# Side-chain requirements of a minibinder for a luciferase-like protein

The binder covers a surface formed largely by loops on a luciferase-like domain-containing protein from Actinomycetota. Aromatic and aliphatic side chains share this surface with acidic and basic ones, and neighboring helices and strands complete it.

Target sequence: MKFALTHGNTGRFASPESALELARAAEDAGFDSIWTVDHAVIPTLYEPLYPETPDGRFPFPVDHPLADPLIWLTWVGAHTNRIKLGTAVLVLPQRHPMVTAKETATLDRLTGGRLLLGVGAGWLREEFDALQQDFTTRGKRLTEHVSAMRALWSGRPATFTGTYNNFTEVICSPTPVNASIPIHIGGFTEAAAARAGRIGDGFFPGGYEDRDRLLFLIKRAREAAEAAGRDPAALEVTTRWTKDPARLQNFEVLAELQEVGVDRVSVPVTLFDRGDLAGAIHVFGERYIVELAS

Starting sequence of the helical, 80-residue minibinder: SDRQEVYDFMGQLMVSDMDAMILEQAAEGLPDDAFKDFMRRKMKYALSDDDDDDDDDDDDGSEDDRELRRRLERLLEKVS

In silico complex, binder last:
């Protein structure tokens, strides 16, 4: 079982020194990876469900920063050596795929091939509207954007003709270290699991609350991989650890996750953000990472 | 609270706890009927984001999609 830190780019960890303290402590404790979350903007006004209510407005705390997921990873990646750098997940349909291909290739090259590119369709229509991106086609655009980016990562002259992406004889440089970046598909639906199997190197089914549902989604993803002519065993599964920190102290829960086919558990930085950050992360590493790595 | 159970369930559709917090804060202060309609709409959006097929919203949901909707409806009944 591998362990990851998630929400790295949020709150006080959006500041440069706190980000490095977090990432170095995670690397030193033997965390496999550190992951970011993505929202370009957070709208404070959304469609009311009832015409007479002004309460349709969304109050978000303005003092809780959410740094750009790729720029933050580049910052901590430049000051670490081994820890993998992940997005959980980049809302790819909100972004231009050619610009994103350049950004992700550059990040991967600058950090020695440590990027894990988690992508998802997104859920916040109001953010799509603010970005002037079509919410209704986001699933189809996610799938096509992945194909377009993979074509660009080769570093050879690329031509792509699709429904949403069209380019002729262009070069994207630098390339990722291996001319590719592992792509993890996020989502909690059967269709998201099937997408992960068809096109992904990994699957991020969200939180672990329902063992039978998690097993169902993993099985569906691996069946879709096999149907697409891909190796179902190569699909790497990451689940987000749920809200009860006491369950992390129970090795039976970790055995259940491993039994259902989970390869990595992501834990939120808030679990450790209580006075002695580096000490709390170190204790976790000693108990769960050193003990389980054998 | 009964609303917290809804937030917890909907949060599973989201890869991050930040998204679950945004959902909760967006629904805060809505009357119960508006709250239920908001959550039904967000579930509909979550289920319509997938596949290489057309994103129709009405009746071709998988059995899994229908089960997720039924679980949400059971939780929403507790709110009223």
């Amino acid at each position: 079982m591998k362990f990851a830190l998630t929400h790295g780019n949020t709150g006080r960890f959006a500041s440069p020194e706190s980000a490095l303290e977090l990432a170095r402590a995670a690397e030193d404790a033997g965390f496999d990876s550190i992951w970011t979350v993505d929202h370009a903007v957070i709208p404070t006004l959304y469609e009311p469900l009832y015409p007479e209510t002004p309460d349709g407005r969304f109050p978000f705390p303005v003092d809780h920063p959410l740094a750009d997921p790729l720029i933050w990873l580049t910052w901590v990646g430049a000051h670490t050596n081994r820890i993998k750098l992940g997005t959980a997940v980049l809302v790819l349909p909100q972004r231009h795929p050619m610009v994103t291909a350049k950004e992700t290739a550059t990040l991967d090259r600058l950090t020695g091939g440590r990027l894990l590119l988690g992508v998802g369709a997104g859920w916040l229509r109001e953010e799509f509207d603010a970005l002037q991106q079509d919410f209704t086609t986001r699933g189809k655009r996610l799938t096509e954007h992945v194909s377009a980016m993979r074509a660009l990562w080769s570093g050879r002259p690329a031509t792509f003709t699709g429904t949403y992406n069209n380019f002729t004889e262009v070069i994207c440089s630098p390339t990722p270290v291996n001319a590719s970046i592992p792509i993890h598909i996020g989502g909690f639906t059967e269709a998201a699991a099937a997408r992960a199997g068809r096109i992904g190197d990994g699957f991020f089914p969200g939180g672990y609350e329902d063992r039978d549902r998690l097993l169902f989604l993993i099985k569906r993803a691996r069946e879709a991989a096999e149907a697409a002519g891909r190796d179902p065993a190569a699909l790497e599964v990451t689940t987000r650890w749920t809200k009860d920190p006491a369950r992390l102290q129970n090795f039976e829960v970790l055995a259940e996750l491993q039994e259902v086919g989970v390869d990595r558990v992501s834990v939120p930085v808030t679990l450790f953000d209580r006075g002695d950050l580096a000490g709390a992360i170190h204790v976790f590493g000693e108990r769960y990472i050193v003990e389980l790595a054998s | 609270s009964d609303r917290q159970e809804v937030y917890d369930f909907m949060g599973q559709l989201m890869v991050s706890d930040m998204d679950a917090m945004i959902l909760e804060q967006a629904a805060e202060g809505l009357p119960d009927d508006a709250f239920k309609d908001f959550m039904r709409r967000k579930m509909k959006y979550a289920l319509s984001d997938d596949d290489d097929d057309d994103d129709d919203d009405d009746d071709d949901g998988s059995e899994d999609d229908r089960e997720l909707r039924r679980r949400l409806e059971r939780l929403l009944e507790k709110v009223s």

All structures and changes in binding described here come from computation, not experiment. Each round mutates the baseline, the best design so far, and is compared with it.

## Round 1: M18F and Q25S

M18F with Q25S, both in helix 2, is favored by the calculation and becomes the baseline. Binder Met18 lies against target Thr10, Phe60 and His64. Phe18 gives up Phe60 and a backbone hydrogen bond to target His7, but adds Val37, His39, Ile42 and Leu66, suggesting that the ring fills this largely nonpolar pocket better. Binder Ser25 keeps target Phe58 and exchanges Pro61 for Phe60. Neither mutation is tested alone.

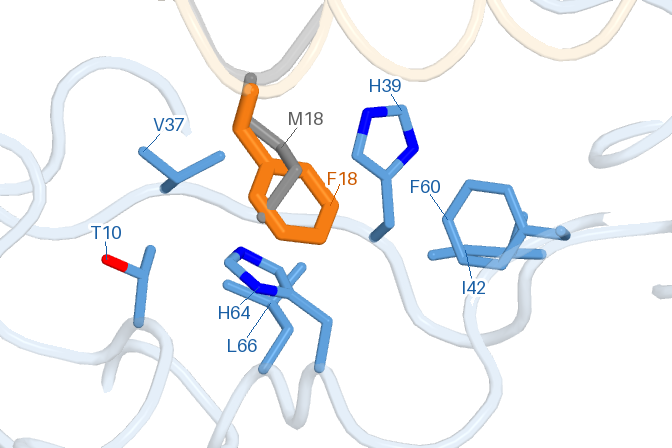
M18F is shown with the old side chain gray, the new one orange and target residues, including Val37, His39 and Leu66, blue. Each close-up shows one of several predicted models, with close polar atoms joined by dashes; only those that persist from model to model count as bonds in the text.

## Round 2: Q12M and L30N

The calculation disfavors Q12M in helix 1 combined with the loop mutation L30N. Binder Met12 retains glutamine's contacts with target Gly207 and Glu209, while position 30 remains peripheral. Binder Ile22 loses target Trp123, but the local contacts offer no clear explanation.

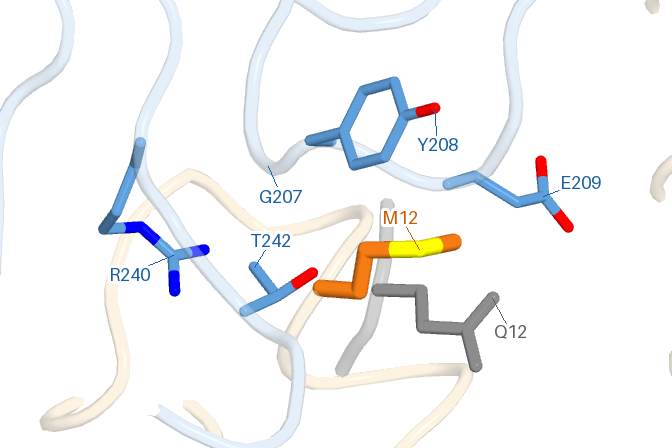
Q12M is shown beside target Gly207, Glu209 and Arg240.

## Round 3: V15T and A26V

V15T with A26V makes little predicted difference, and the baseline stands. In the loop after helix 1, the more polar Thr15 keeps target Phe204 but loses Ala88. Binder Val26 meets target Tyr46 and Phe58 as alanine does, so a somewhat larger nonpolar group appears tolerable.

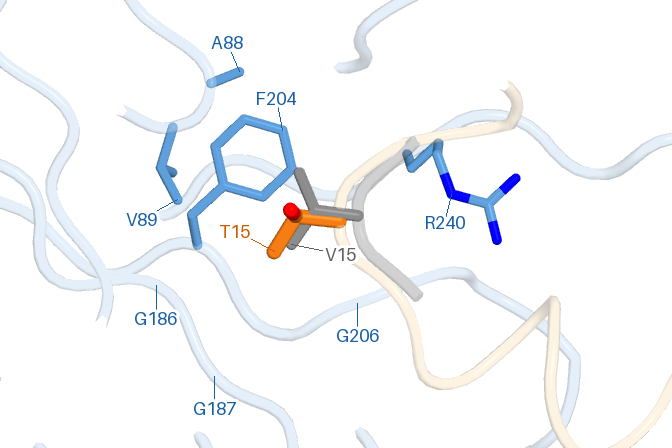
V15T appears with target Ala88 and Phe204.

## Round 4: D50E and D54S

The calculation is indifferent to D50E and D54S, in the binder's acidic loop, and neither is kept. Binder Asp50 only skims target Phe135 through Lys140, whereas the longer Glu50 reaches target Ala191 without evident benefit. Position 54 has no persistent partner in either form.

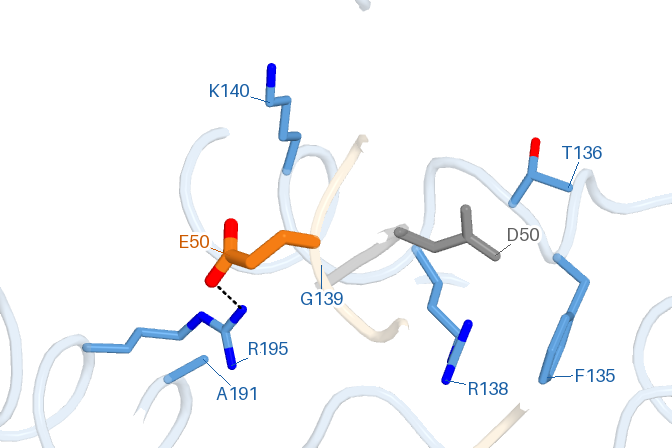
D50E is drawn near target Arg138, Lys140 and Ala191.

## Round 5: A26E

A26E alone is disfavored by the calculation. Binder Ala26 rests against target Tyr46 and Phe58, while glutamate leaves both rings and approaches target Glu126. Lost nonpolar contact and charge repulsion plausibly both contribute.

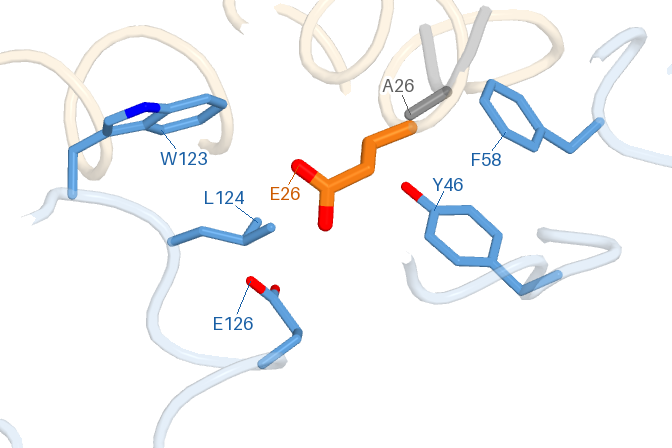
A26E is shown with target Tyr46, Phe58 and Glu126.

## Round 6: Q12D and G29N

Q12D with G29N is disfavored. Binder Asp12 gains a hydrogen bond to target Thr242 and a salt bridge to Lys243, but brings negative charge near Glu209. The binder's loop residue 29, formerly grazing target Tyr50, now meets Pro59. Meanwhile binder Phe18 loses target Thr10, and binder Ile22 loses target His39 and Ile42. Disturbing helix 2 may cost more than the new polar contacts return.

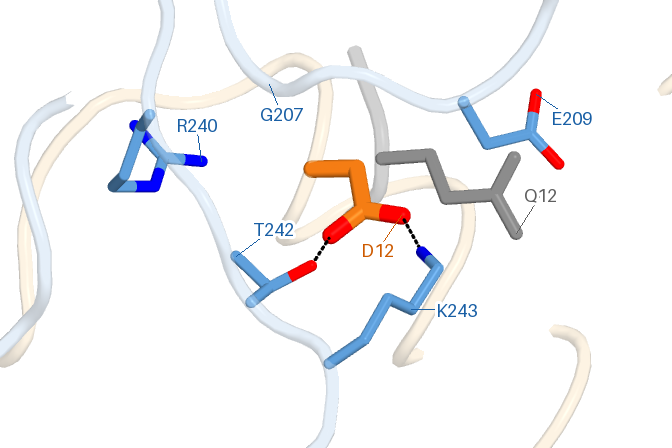
Q12D appears among target Glu209, Thr242 and Lys243.

## Round 7: L13N and D51V

L13N and D51V together leave the prediction about level and are not retained. In helix 1, Asn13 loosens leucine's contact with target Phe188, while binder Val51 forfeits aspartate's salt bridge to target Arg138. New hydrogen bonds from binder Asp49 and Asp50 to target Arg138 and Gly139 may compensate.

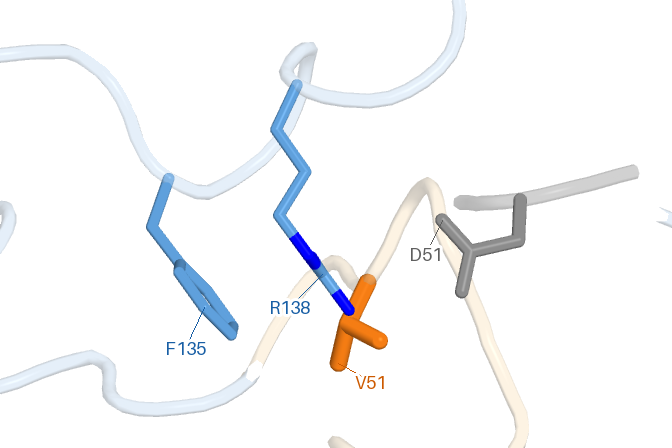
D51V is shown near target Phe135 and Arg138, with the old binder superimposed on the new pose.

## Round 8: A26D and R41H

The calculation disfavors A26D paired with R41H. Binder Asp26 largely withdraws from target Tyr46 and Phe58, and His41, in helix 3, loses arginine's salt bridge to target Glu47. Either loss could matter, although the first echoes A26E and suggests that a carboxylate suits this aromatic patch poorly.

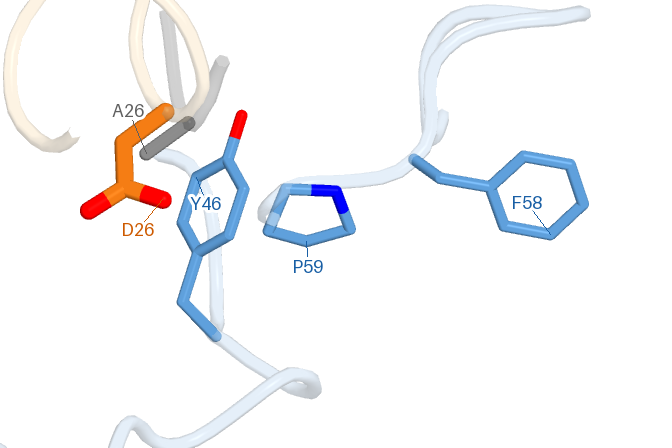
A26D is drawn with target Tyr46, Phe58 and Pro59.

## Round 9: S16P and G29N

The loop mutations S16P and G29N are jointly disfavored. Both positions go from marginal to closer contact, binder Pro16 with target Val37 and binder Asn29 with target Pro59. However, binder Val15 loses target Phe204, and binder Phe18 loses target Thr10 and Val37. Adding proline and removing glycine restrict the backbone at both ends of helix 2, which may unseat it.

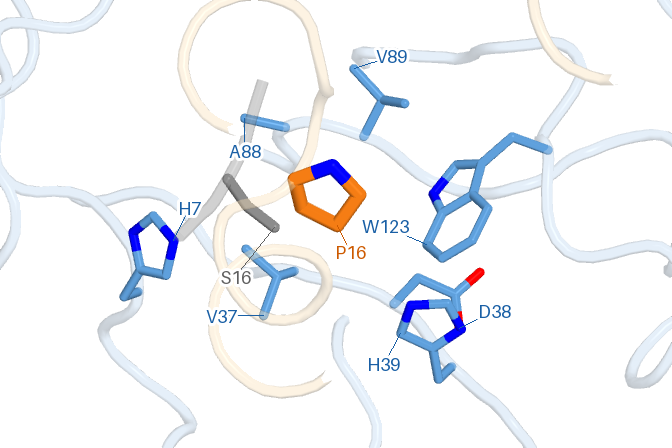
S16P appears beside target His7 and Val37.

## Round 10: L23N and D51S

L23N with D51S is disfavored by the calculation. Binder Asn23 still meets target Trp123, but its helix 2 neighbors Asp19 and Ile22 no longer lie against that ring. Binder Ser51 loses the salt bridge to target Arg138. Because that loss is tolerated in round 7, polarity at position 23 is the likelier cause, though it is not isolated.

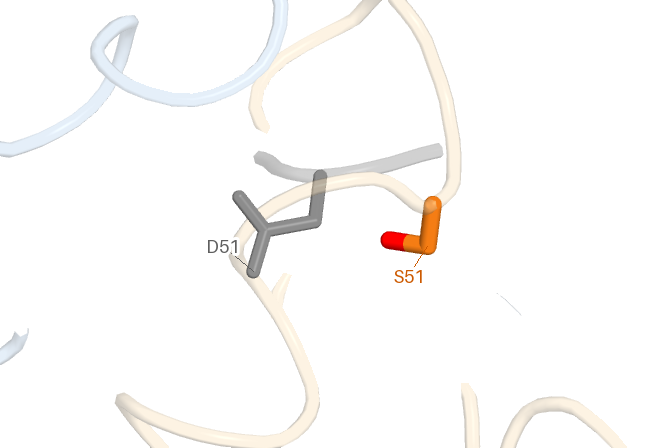
D51S is shown with the old binder superimposed on the new pose and no target residue near enough to draw.

## Round 11: Y45D

The calculation favors Y45D, in helix 3, and it joins the baseline. Binder Tyr45 leans against target Arg125 and Phe135. Aspartate forms a salt bridge with Arg125 while preserving the Phe135 contact and a backbone hydrogen bond to target Arg138. Binder Asp49 also gains a hydrogen bond to target Thr189. Complementary charge seems to serve this basic patch better than aromatic bulk.

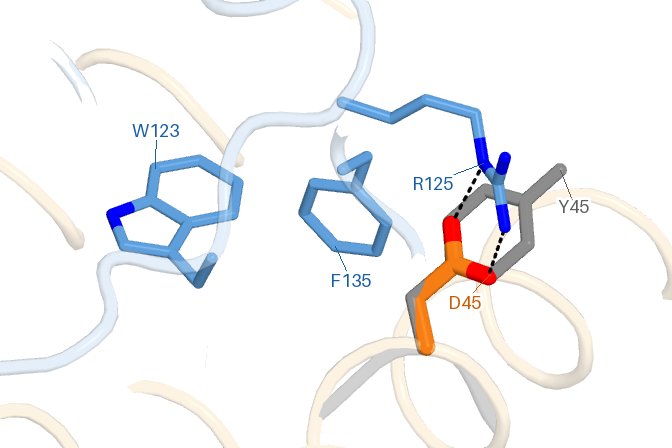
Y45D is drawn with target Trp123, Arg125 and Phe135.

## Round 12: I22V and A26G

Combining I22V and A26G is disfavored. Shortening binder residue 22 exchanges target His39 for Phe60, and binder Gly26 loses target Tyr46 and scarcely reaches Phe58. The smaller residues probably fill the interface less well, and glycine may also destabilize helix 2.

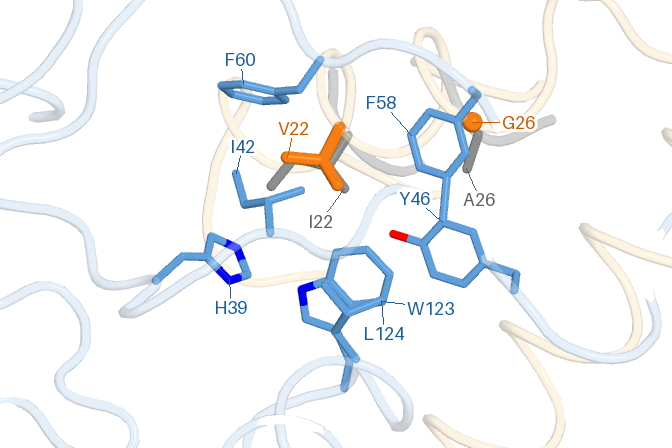
I22V and A26G appear with target His39, Ile42, Tyr46 and Phe58.

## Round 13: Q12N and D49E

Q12N with D49E is favored by the calculation, and both are carried forward. Binder Asn12 leaves target Glu209 for Phe188 and Gly206, with hydrogen bonds to Gly207 and Arg240. Binder Glu49 gives up target Thr189, replaces a backbone hydrogen bond to Arg195 with a salt bridge, and pairs its backbone with those of Arg138 and Gly139. Each mutation preserves a functional group while changing its reach, which may improve the fit, but their contributions cannot be separated.

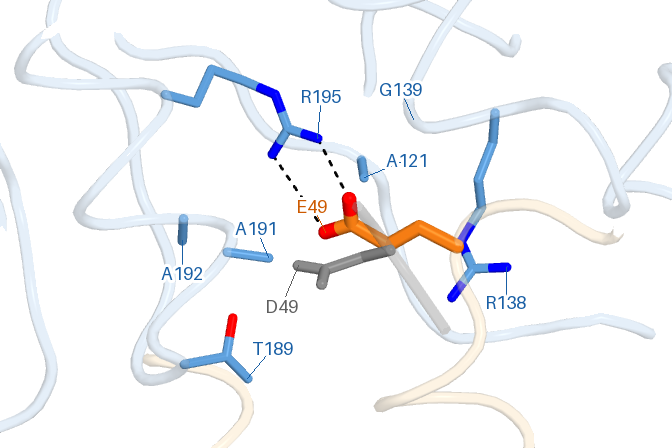
D49E is shown among target Arg138, Gly139 and Arg195.

## Round 14: L23I

L23I is neither favored nor disfavored, so leucine stays. Both isomers contact target Trp123, consistent with nonpolar character mattering more here than branching.

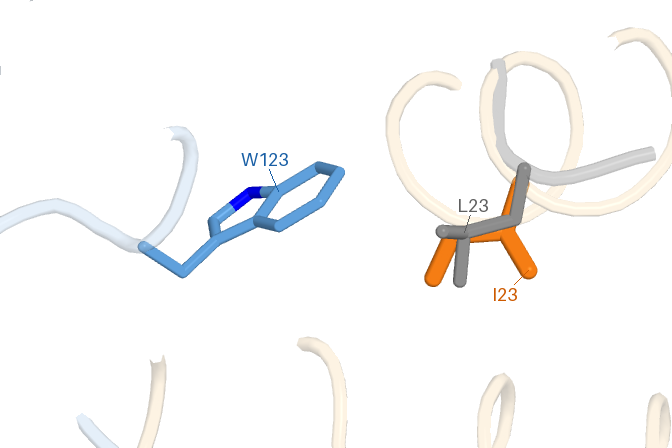
L23I is drawn beside target Trp123.

## Round 15: M21R

M21R, in helix 2, leaves predicted binding essentially unchanged and is not adopted. Arginine keeps methionine's contact with target His64 and adds a hydrogen bond to it, perhaps offset by binder Asp17 losing its backbone hydrogen bond to target His7.

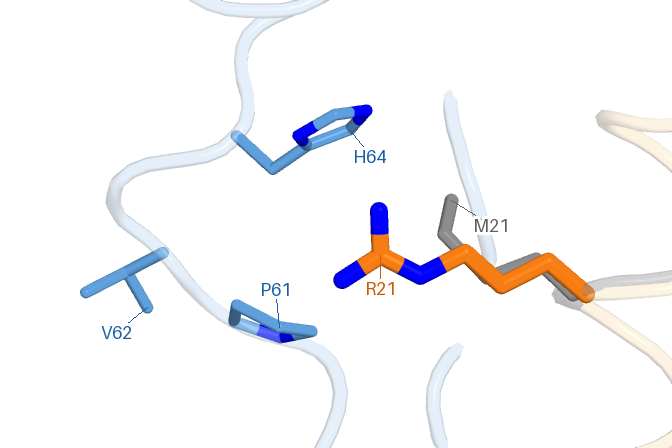
M21R appears with target Pro61, Val62 and His64.

## The design with Q12N, M18F, Q25S, Y45D and D49E

The best design overall is that of round 13. The calculation favors it over the start by a large margin and predicts its interface with confidence.

Final sequence: SDRQEVYDFMGNLMVSDFDAMILESAAEGLPDDAFKDFMRRKMKDALSEDDDDDDDDDDDGSEDDRELRRRLERLLEKVS

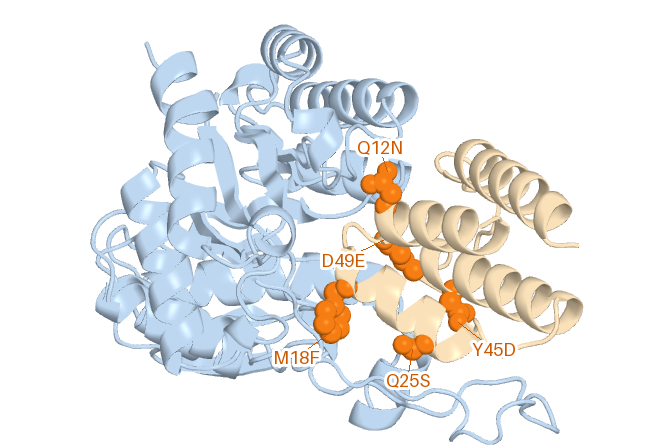
The final complex is shown with the target pale blue, the binder pale orange and the side chains changed from the start as orange spheres.

## What the target asks of a binder

The predictions favor a nonpolar face on binder helix 2: an aromatic ring at position 18 against target Val37, His39 and Leu66, isoleucine at 22 beside target Ile42, leucine or isoleucine at 23 against target Trp123, and alanine or valine at 26 on target Tyr46.

Around this face they favor polar groups of suitable length and charge. Binder Asp45 and Glu49 pair with target Arg125 and Arg195, and the short amide of binder Asn12 sits by target Gly207 and Arg240. Binder Asp17 pairs with target Arg240 and Lys243, and binder Asp19 hydrogen-bonds to target His39 and Trp123, although neither aspartate is tested by mutation.

The predictions argue against glutamate at binder position 26. Less certainly, because the mutations come in pairs, they disfavor aspartate or glycine there, methionine or aspartate at 12, valine at 22, asparagine at 23, and stiffer loops flanking helix 2. New peripheral contacts appear to offer little when they loosen that helix's modelled fit.